The binder, an antibody Fv, covered a highly charged surface on an XRE-family helix-turn-helix transcriptional regulator from Betaproteobacteria. The site comprised neighboring helices, the loop joining them and an acidic patch from further along the chain. All structures and outcomes here were model predictions, and experiments might show different effects.

Target sequence: MPKLRSFEISPLPFEVQASLVALGQRIAAARKERRLSQREFADMMGVGPQTVLFVEQGRPTVQIGHYARAAWLLELRDVPLLKLLSPAYSD

Starting design: VH: EVKLEESGGGLVQPGRSMKLSCVASGFKIEDYGMNWVRQSPEKGLEWIAQILLENGKIETYYSDSVKGRFTISRDDSKSSVYLQMKNLRSEDMGIYYCTWDRLFKTNWGQGTSVTVSS VL: DVVMTQTPLSLPVSLGDQASISCRSSQSYLGSDDRYFMHWYLQKPGQSPKLLIHRATNRASGVPDRFSGSGSGTDFTLKISRVEAEDLGVYFCSQYTSHTTTFGGGTKLELK

A model of the two together, with the target as the first chain:
Amino acid sequence: MPKLRSFEISPLPFEVQASLVALGQRIAAARKERRLSQREFADMMGVGPQTVLFVEQGRPTVQIGHYARAAWLLELRDVPLLKLLSPAYSD
Amino acid sequence: EVKLEESGGGLVQPGRSMKLSCVASGFKIEDYGMNWVRQSPEKGLEWIAQILLENGKIETYYSDSVKGRFTISRDDSKSSVYLQMKNLRSEDMGIYYCTWDRLFKTNWGQGTSVTVSS
Amino acid sequence: DVVMTQTPLSLPVSLGDQASISCRSSQSYLGSDDRYFMHWYLQKPGQSPKLLIHRATNRASGVPDRFSGSGSGTDFTLKISRVEAEDLGVYFCSQYTSHTTTFGGGTKLELK
Repeated sequence: MPKLRSFEISPLPFEVQASLVALGQRIAAARKERRLSQREFADMMGVGPQTVLFVEQGRPTVQIGHYARAAWLLELRDVPLLKLLSPAYSD
Repeated sequence: EVKLEESGGGLVQPGRSMKLSCVASGFKIEDYGMNWVRQSPEKGLEWIAQILLENGKIETYYSDSVKGRFTISRDDSKSSVYLQMKNLRSEDMGIYYCTWDRLFKTNWGQGTSVTVSS
Repeated sequence: DVVMTQTPLSLPVSLGDQASISCRSSQSYLGSDDRYFMHWYLQKPGQSPKLLIHRATNRASGVPDRFSGSGSGTDFTLKISRVEAEDLGVYFCSQYTSHTTTFGGGTKLELK
């Protein structure tokens, strides 16, 4: 049986990668402004410290839910993802 | 019970060195940013230095008034934070507190007094 | 270097009075959550400072609603609507950045 070639996946567009890095940097800054360690913040998120590191690096392979929870916990109100998740319905 | 106990203060001549210690109990100091803050009648409260673990690496920060003369360090196995003070000046006189912050709240030790006098 | 200026240095009051304390910063700091990182603390005699207000306007848990904070940019105010005996002590403003902290000189709230 011949070995299957690994498939190369195109990298994300530069603008998308830059946006994730910027979000991660903003998350890291907001955490530091609250004097929270990465370990403490991981506990608050219900994840391991490595996941916090990856979120703060803006890694695209991190679940979107981790980014949303991080932004929510740090009260980052103007993050577009949280705006999409806001209850916008008037009843 | 969380407790911070400073020691190592006392009388010191200008230009000499002194090392302060802070022993923490009731928590692991590696999980927090630890600080030194001093209080004097002339300047009030003044943040001096911070040490924390960030991305697996120890990071330190200093106020401009002490940068190059003071060194913050820690020994996690002894639950201790240190402040090495070199080339002491009269403006360094005061009560030195070990502190840690979390979510805008500051926890303080009782302080250790540093007197700089000829 | 940030300089924090509090006024007045001493504020004599009677119980039940309204009190107002000002803090001005030489440089503003707008945090990553778009709030001003100006905090207020009360230090009672023989005690460590306790947080009252964080990010200019947010009361800390357990702080009575007679305390309120306001302001923006470089000019901030702490108000006490009716002073109680437990409110006496020294009030400090403080500005946080990611790595540094600066304190105001303090305002002593004391009985006339």

Numbering ran sequentially along each chain rather than by an antibody scheme. Binder residues are marked heavy or light, and the others belong to the target. The starting design served as the first running best.

## Mutant 1: CDR-L1

Light Y29M replaced a tyrosine that lay against target Glu33 and hydrogen bonded to it. The modelled interface deteriorated, and the change was dropped. Light Met29 made no lasting target contact, probably because it lacked both the flat ring and the hydroxyl that suited the glutamate.

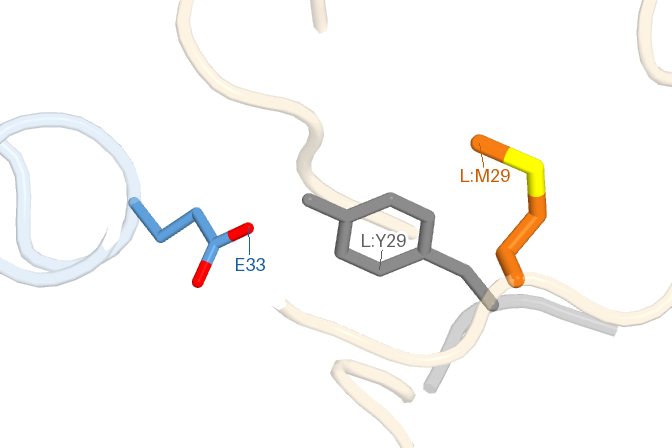
Light Y29M beside target Glu33, with the old side chain gray, the new one orange and target residues blue. Throughout, dashed lines are the polar contacts of just the one model drawn; some don't hold up in repeat predictions, and the text doesn't count them.

## Mutant 2: CDR-H2, L1 and L2

Heavy N55S, light D33E and light R55F were combined. Heavy Asn55 had hydrogen bonded to target Gln38 and touched Leu53. Light Asp33 had formed a salt bridge with target Arg34, and light Arg55 with Glu75.

The mutant was far inferior by the score and could not be placed reliably on the target. Disturbing neighboring charge pairs may have been costly, but no change was isolated.

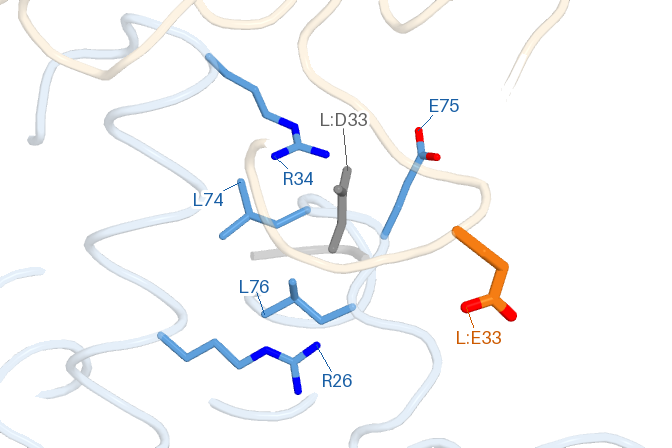
Light D33E, overlaid on the earlier pose, near target Arg34 and Glu75.

## Mutant 3: three light-chain loops

Light F37M, R55A and H99F altered a ring resting on target Glu33, the arginine paired with Glu75, and a histidine that grazed Lys32 and Arg35. Predicted binding was much weaker, and the binding position became uncertain. Alanine could not keep the salt bridge, and losing the ring may have added to the cost.

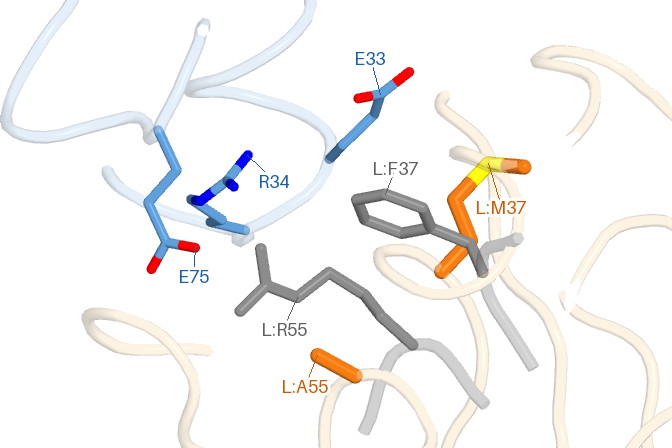
Light F37M and R55A, superimposed on the earlier pose, with target Glu33, Arg34 and Glu75.

## Mutant 4: CDR-L2 and L3

Light R55T came with light S98K. The arginine had paired with target Glu75, while the serine had touched Lys32 and hydrogen bonded to Arg35 through its backbone. The pair was expected to hurt greatly, and no dependable pose emerged. Besides removing the salt bridge, it put a positive charge beside target Lys32 and Arg35, where repulsion was plausible.

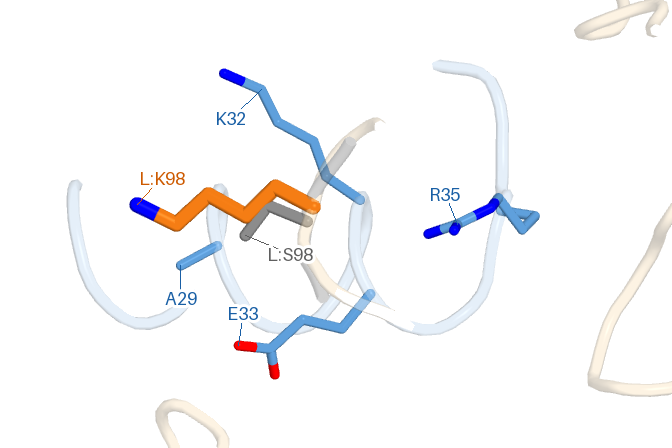
Light S98K near target Lys32, Glu33 and Arg35.

## Mutant 5: light positions 55 and 98

Light R55N and S98W again replaced the partner of target Glu75 and the serine beside Lys32 and Arg35. The modelled interface deteriorated sharply, leaving the pose unresolved. Tryptophan may have crowded the target helix, although the missing arginine could also have been responsible.

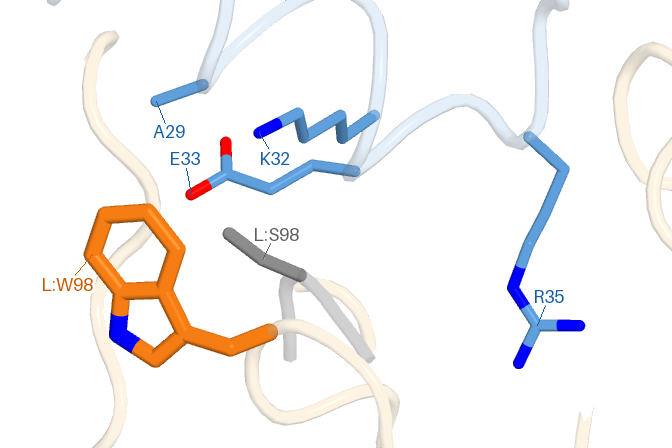
Light S98W with target Ala29, Lys32 and Arg35.

## Mutant 6: CDR-L1 and L3

The changes were light Y29D, G31I and S98Y. Light Tyr29 had hydrogen bonded to target Glu33, light Gly31 had brushed it, and light Ser98 had contacted Lys32 and Arg35.

By the score this mutant was far inferior, with no trustworthy placement, so the starting design remained the running best. Aspartate facing target Glu33 probably introduced repulsion, and either larger residue could have strained its loop.

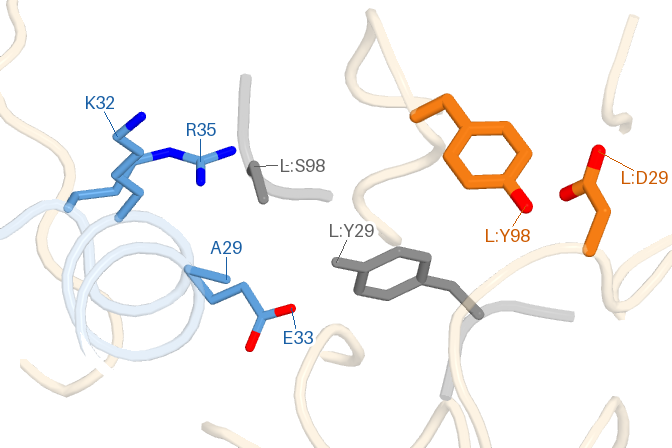
Light S98Y and Y29D, laid onto the earlier pose, near target Lys32, Glu33 and Arg35.

## Mutant 7: CDR-H2, L1 and L3

Heavy N55A, light R35H and light S98P replaced residues that had bonded to target Gln38, Glu75 and Arg35, respectively. Predicted binding was about the same, and the changes were not kept.

The alanine and histidine scarcely reached the target. Light Pro98 retained the backbone bond to target Arg35 and lay against Lys32 and Glu33, while light Asp33 settled against Glu75. Either the lost bonds mattered little or the new packing offset them.

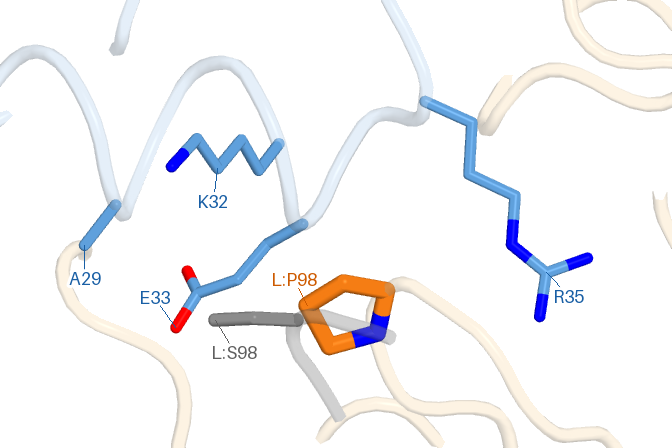
Light S98P beside target Lys32, Glu33 and Arg35.

## Mutant 8: CDR-H3 and L3

Heavy L103Q was paired with light S98E. The leucine had touched target Leu36 and shared a backbone hydrogen bond with Arg34, and the serine had contacted Lys32 and Arg35. The modelled interface improved, making this the running best.

Heavy Gln103 kept the leucine's contacts and added a hydrogen bond to target Arg34. Light Glu98 kept its predecessor's contacts and also reached target Ala29. Its charge may have suited the basic surroundings, though no salt bridge appeared. Either change could have supplied the gain.

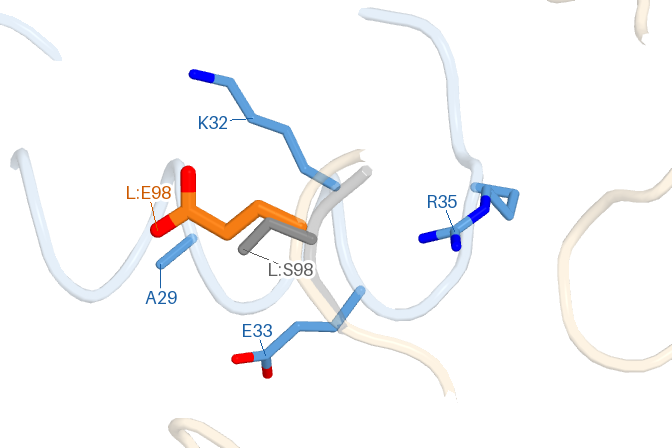
Light S98E with target Ala29, Lys32 and Arg35.

## Mutant 9: CDR-H1

Heavy G33Y put a ring where glycine had made no stable target contact. The mutant was predicted to bind more tightly and became the running best. Heavy Tyr33 nestled against target Arg35 and Leu36. Filling this space apparently outweighed lost packing elsewhere, including that of heavy Tyr32 on target Glu40 and heavy Asn55 on Leu53.

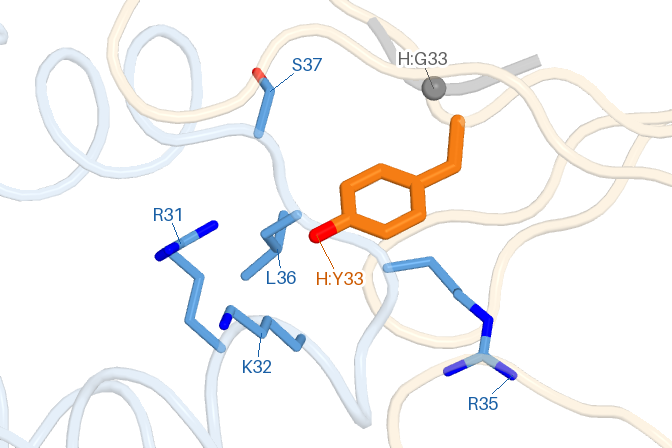
Heavy G33Y near target Arg31, Arg35 and Leu36.

## Mutant 10: heavy 32 and light 100

Heavy Y32K accompanied light T100S. The tyrosine no longer touched the target consistently, and the threonine bonded to target Arg35 through its backbone. The pair was expected neither to help nor to hurt, and was set aside. Heavy Lys32 rested on target Glu40 without a salt bridge. Light Ser100 preserved the backbone bond, which presumably did not need threonine's methyl group.

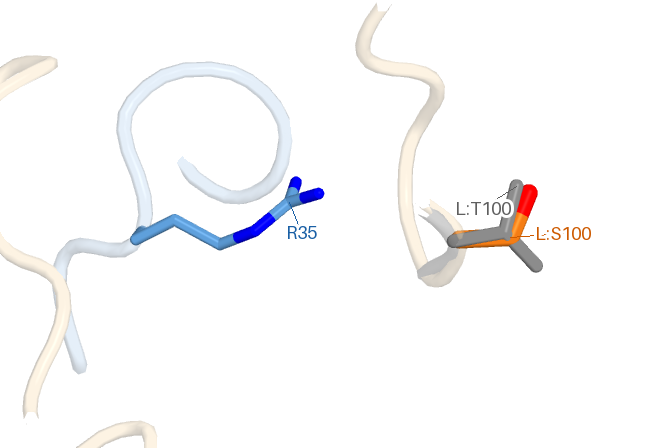
Light T100S beside target Arg35.

## Mutant 11: heavy 28 and light 100

Heavy K28T replaced a lysine with no persistent target contact, and light T100S again altered the threonine bonded to target Arg35. The mutant was level with the running best by the score and was not adopted.

Heavy Thr28 made no steady contact either, and light Ser100 held the backbone bond. Heavy Tyr33 gained a hydrogen bond to the backbone of target Leu36, perhaps balancing the contacts with Arg35 lost by light Tyr96 and Thr101.

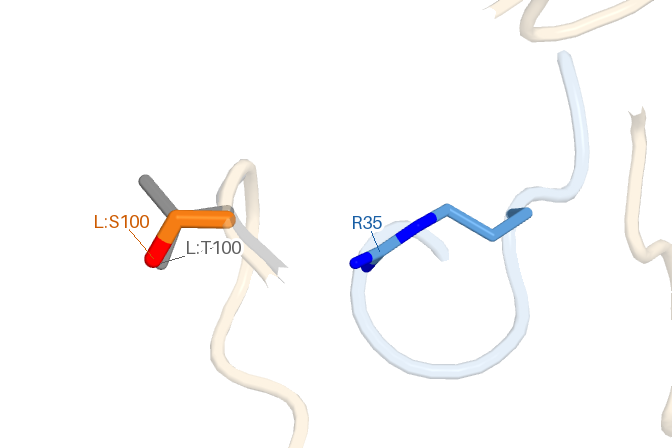
Light T100S and neighboring target Arg35.

## Mutant 12: CDR-L1

Light S32T added a methyl group to a serine that touched target Ala30 and hydrogen bonded to Arg26 and Glu33. The modelled interface was about as good as before, so the running best stayed.

Light Thr32 kept the bonds to target Glu33 and fitted against Arg26, Ala30 and Leu76. However, the hydrogen bond to target Arg26 disappeared, as did that residue's salt bridge with light Asp34, suggesting an even trade.

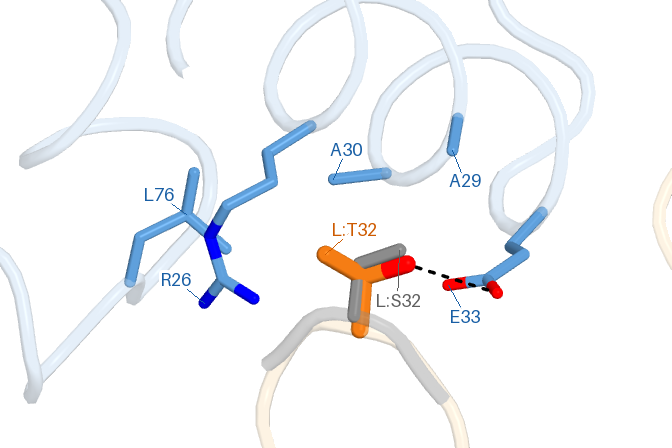
Light S32T among target Arg26, Ala30, Glu33 and Leu76.

## Mutant 13: CDR-L1 and L3

Light S32T returned with light Y96S and T97D. The serine had contacted target Arg26, Ala30 and Glu33, the tyrosine had lain against Arg35, and the threonine had bonded to Arg35 through its backbone. This mutant was superior by the score and became the running best.

Light Thr32 behaved as before, light Ser96 hardly touched target Arg35, and light Asp97 kept the backbone bond. Since S32T alone had been neutral, the gain probably involved the CDR-L3 changes. The contacts did not explain it, though extra negative charge near target Arg35 may have contributed.

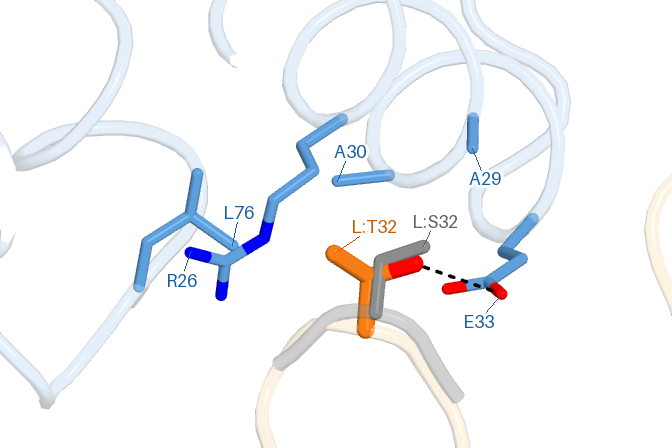
Light S32T with target Arg26, Ala30, Glu33 and Leu76.

## Mutant 14: CDR-H3 and L1

Heavy R102D, light Y29K and light D33Y were made together. Heavy Arg102 had touched target Leu36 and formed a salt bridge with Glu40. Light Tyr29 had bonded to target Glu33, and light Asp33 had paired with Arg34 while touching Glu75.

The mutant was predicted to bind far more weakly and had no well-defined pose. Removing these charge pairs and facing target Glu40 with another acid were likely causes, though inseparable from the loss of the tyrosine.

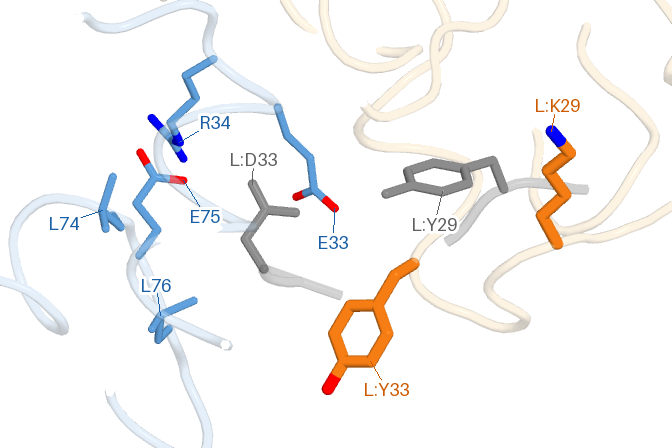
Light D33Y and Y29K, overlaid on the earlier pose, near target Glu33, Arg34 and Glu75.

## Mutant 15: CDR-L2

Light R55H altered only the arginine that paired with target Glu75 while sitting near the like-charged Arg34. The change was expected to hurt and was discarded.

The shorter, mostly neutral histidine made no sustained target contact, and light Asp33 lost its packing on target Glu75. The salt bridge seemed worth more than any relief from repulsion, consistent with the earlier mutants lacking this arginine.

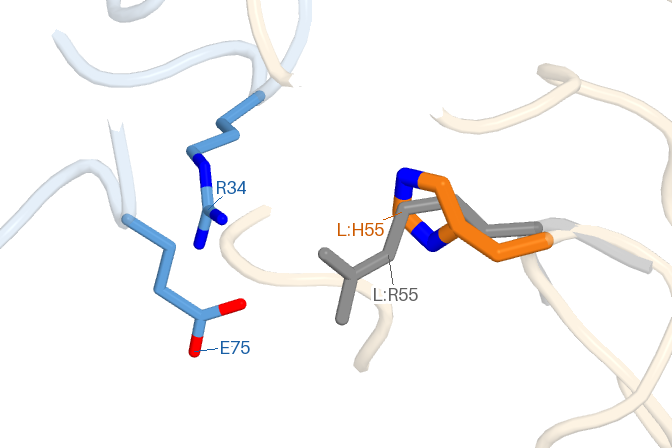
Light R55H with target Arg34 and Glu75.

## Mutant 16: CDR-H3, L1 and L3

Heavy R102A, light Y29R and light T100S replaced the residues bonded to target Glu40, Glu33 and Arg35, respectively. The modelled interface deteriorated, and the running best was retained.

Heavy Ala102 only skimmed target Glu40, and light Arg29 hardly reached Glu33 despite its opposite charge. Light Ser100 kept its backbone bond, so the other changes were likelier causes. A new salt bridge from heavy Asp101 to target Arg35 apparently could not compensate.

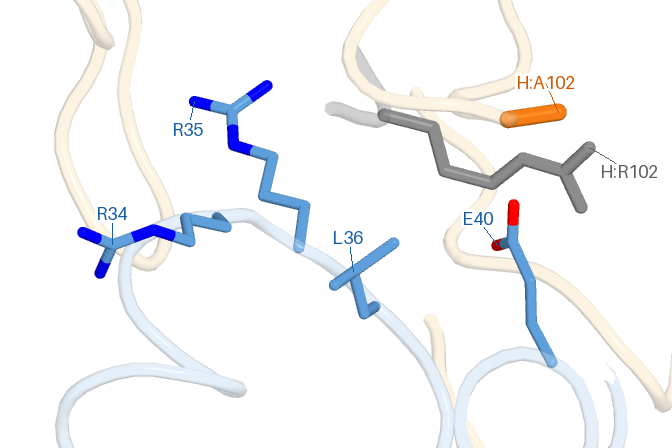
Heavy R102A near target Leu36 and Glu40.

## What the predictions favored

Mutant 13 was the overall best, carrying heavy G33Y and L103Q with light S32T, Y96S, T97D and S98E. It was far superior to the start by the score, and its interface was modelled with confidence.

Final design: VH: EVKLEESGGGLVQPGRSMKLSCVASGFKIEDYYMNWVRQSPEKGLEWIAQILLENGKIETYYSDSVKGRFTISRDDSKSSVYLQMKNLRSEDMGIYYCTWDRQFKTNWGQGTSVTVSS VL: DVVMTQTPLSLPVSLGDQASISCRSSQSYLGTDDRYFMHWYLQKPGQSPKLLIHRATNRASGVPDRFSGSGSGTDFTLKISRVEAEDLGVYFCSQSDEHTTTFGGGTKLELK

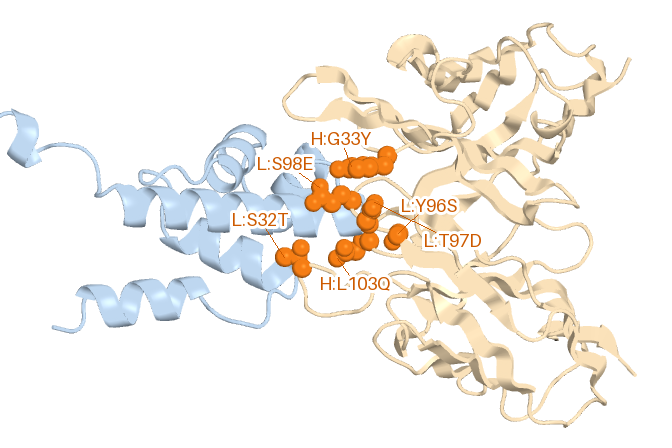
The whole final complex, with the target pale blue, the binder pale orange and side chains differing from the start as orange spheres.

The predictions favored a close fit around target Glu33 through Leu36. The best single-change evidence supported tyrosine at heavy 33 to cover target Arg35 and Leu36, tyrosine at light 29 against Glu33, and arginine at light 55 to reach Glu75.

Combined changes gave weaker support for glutamine at heavy 103 and aspartate at light 33 beside target Arg34, and for arginine at heavy 102 opposite Glu40. CDR-L3 held target Arg35 through backbone bonds and accommodated acids at light 97 and 98. Serine and threonine appeared interchangeable at light 32 and 100.

The predictions argued against replacing light Tyr29 or Arg55, even with a residue whose charge looked suitable. Lysine or large aromatics at light 98 and an acid facing target Glu33 or Glu40 also looked best avoided, although these were tested only alongside other changes.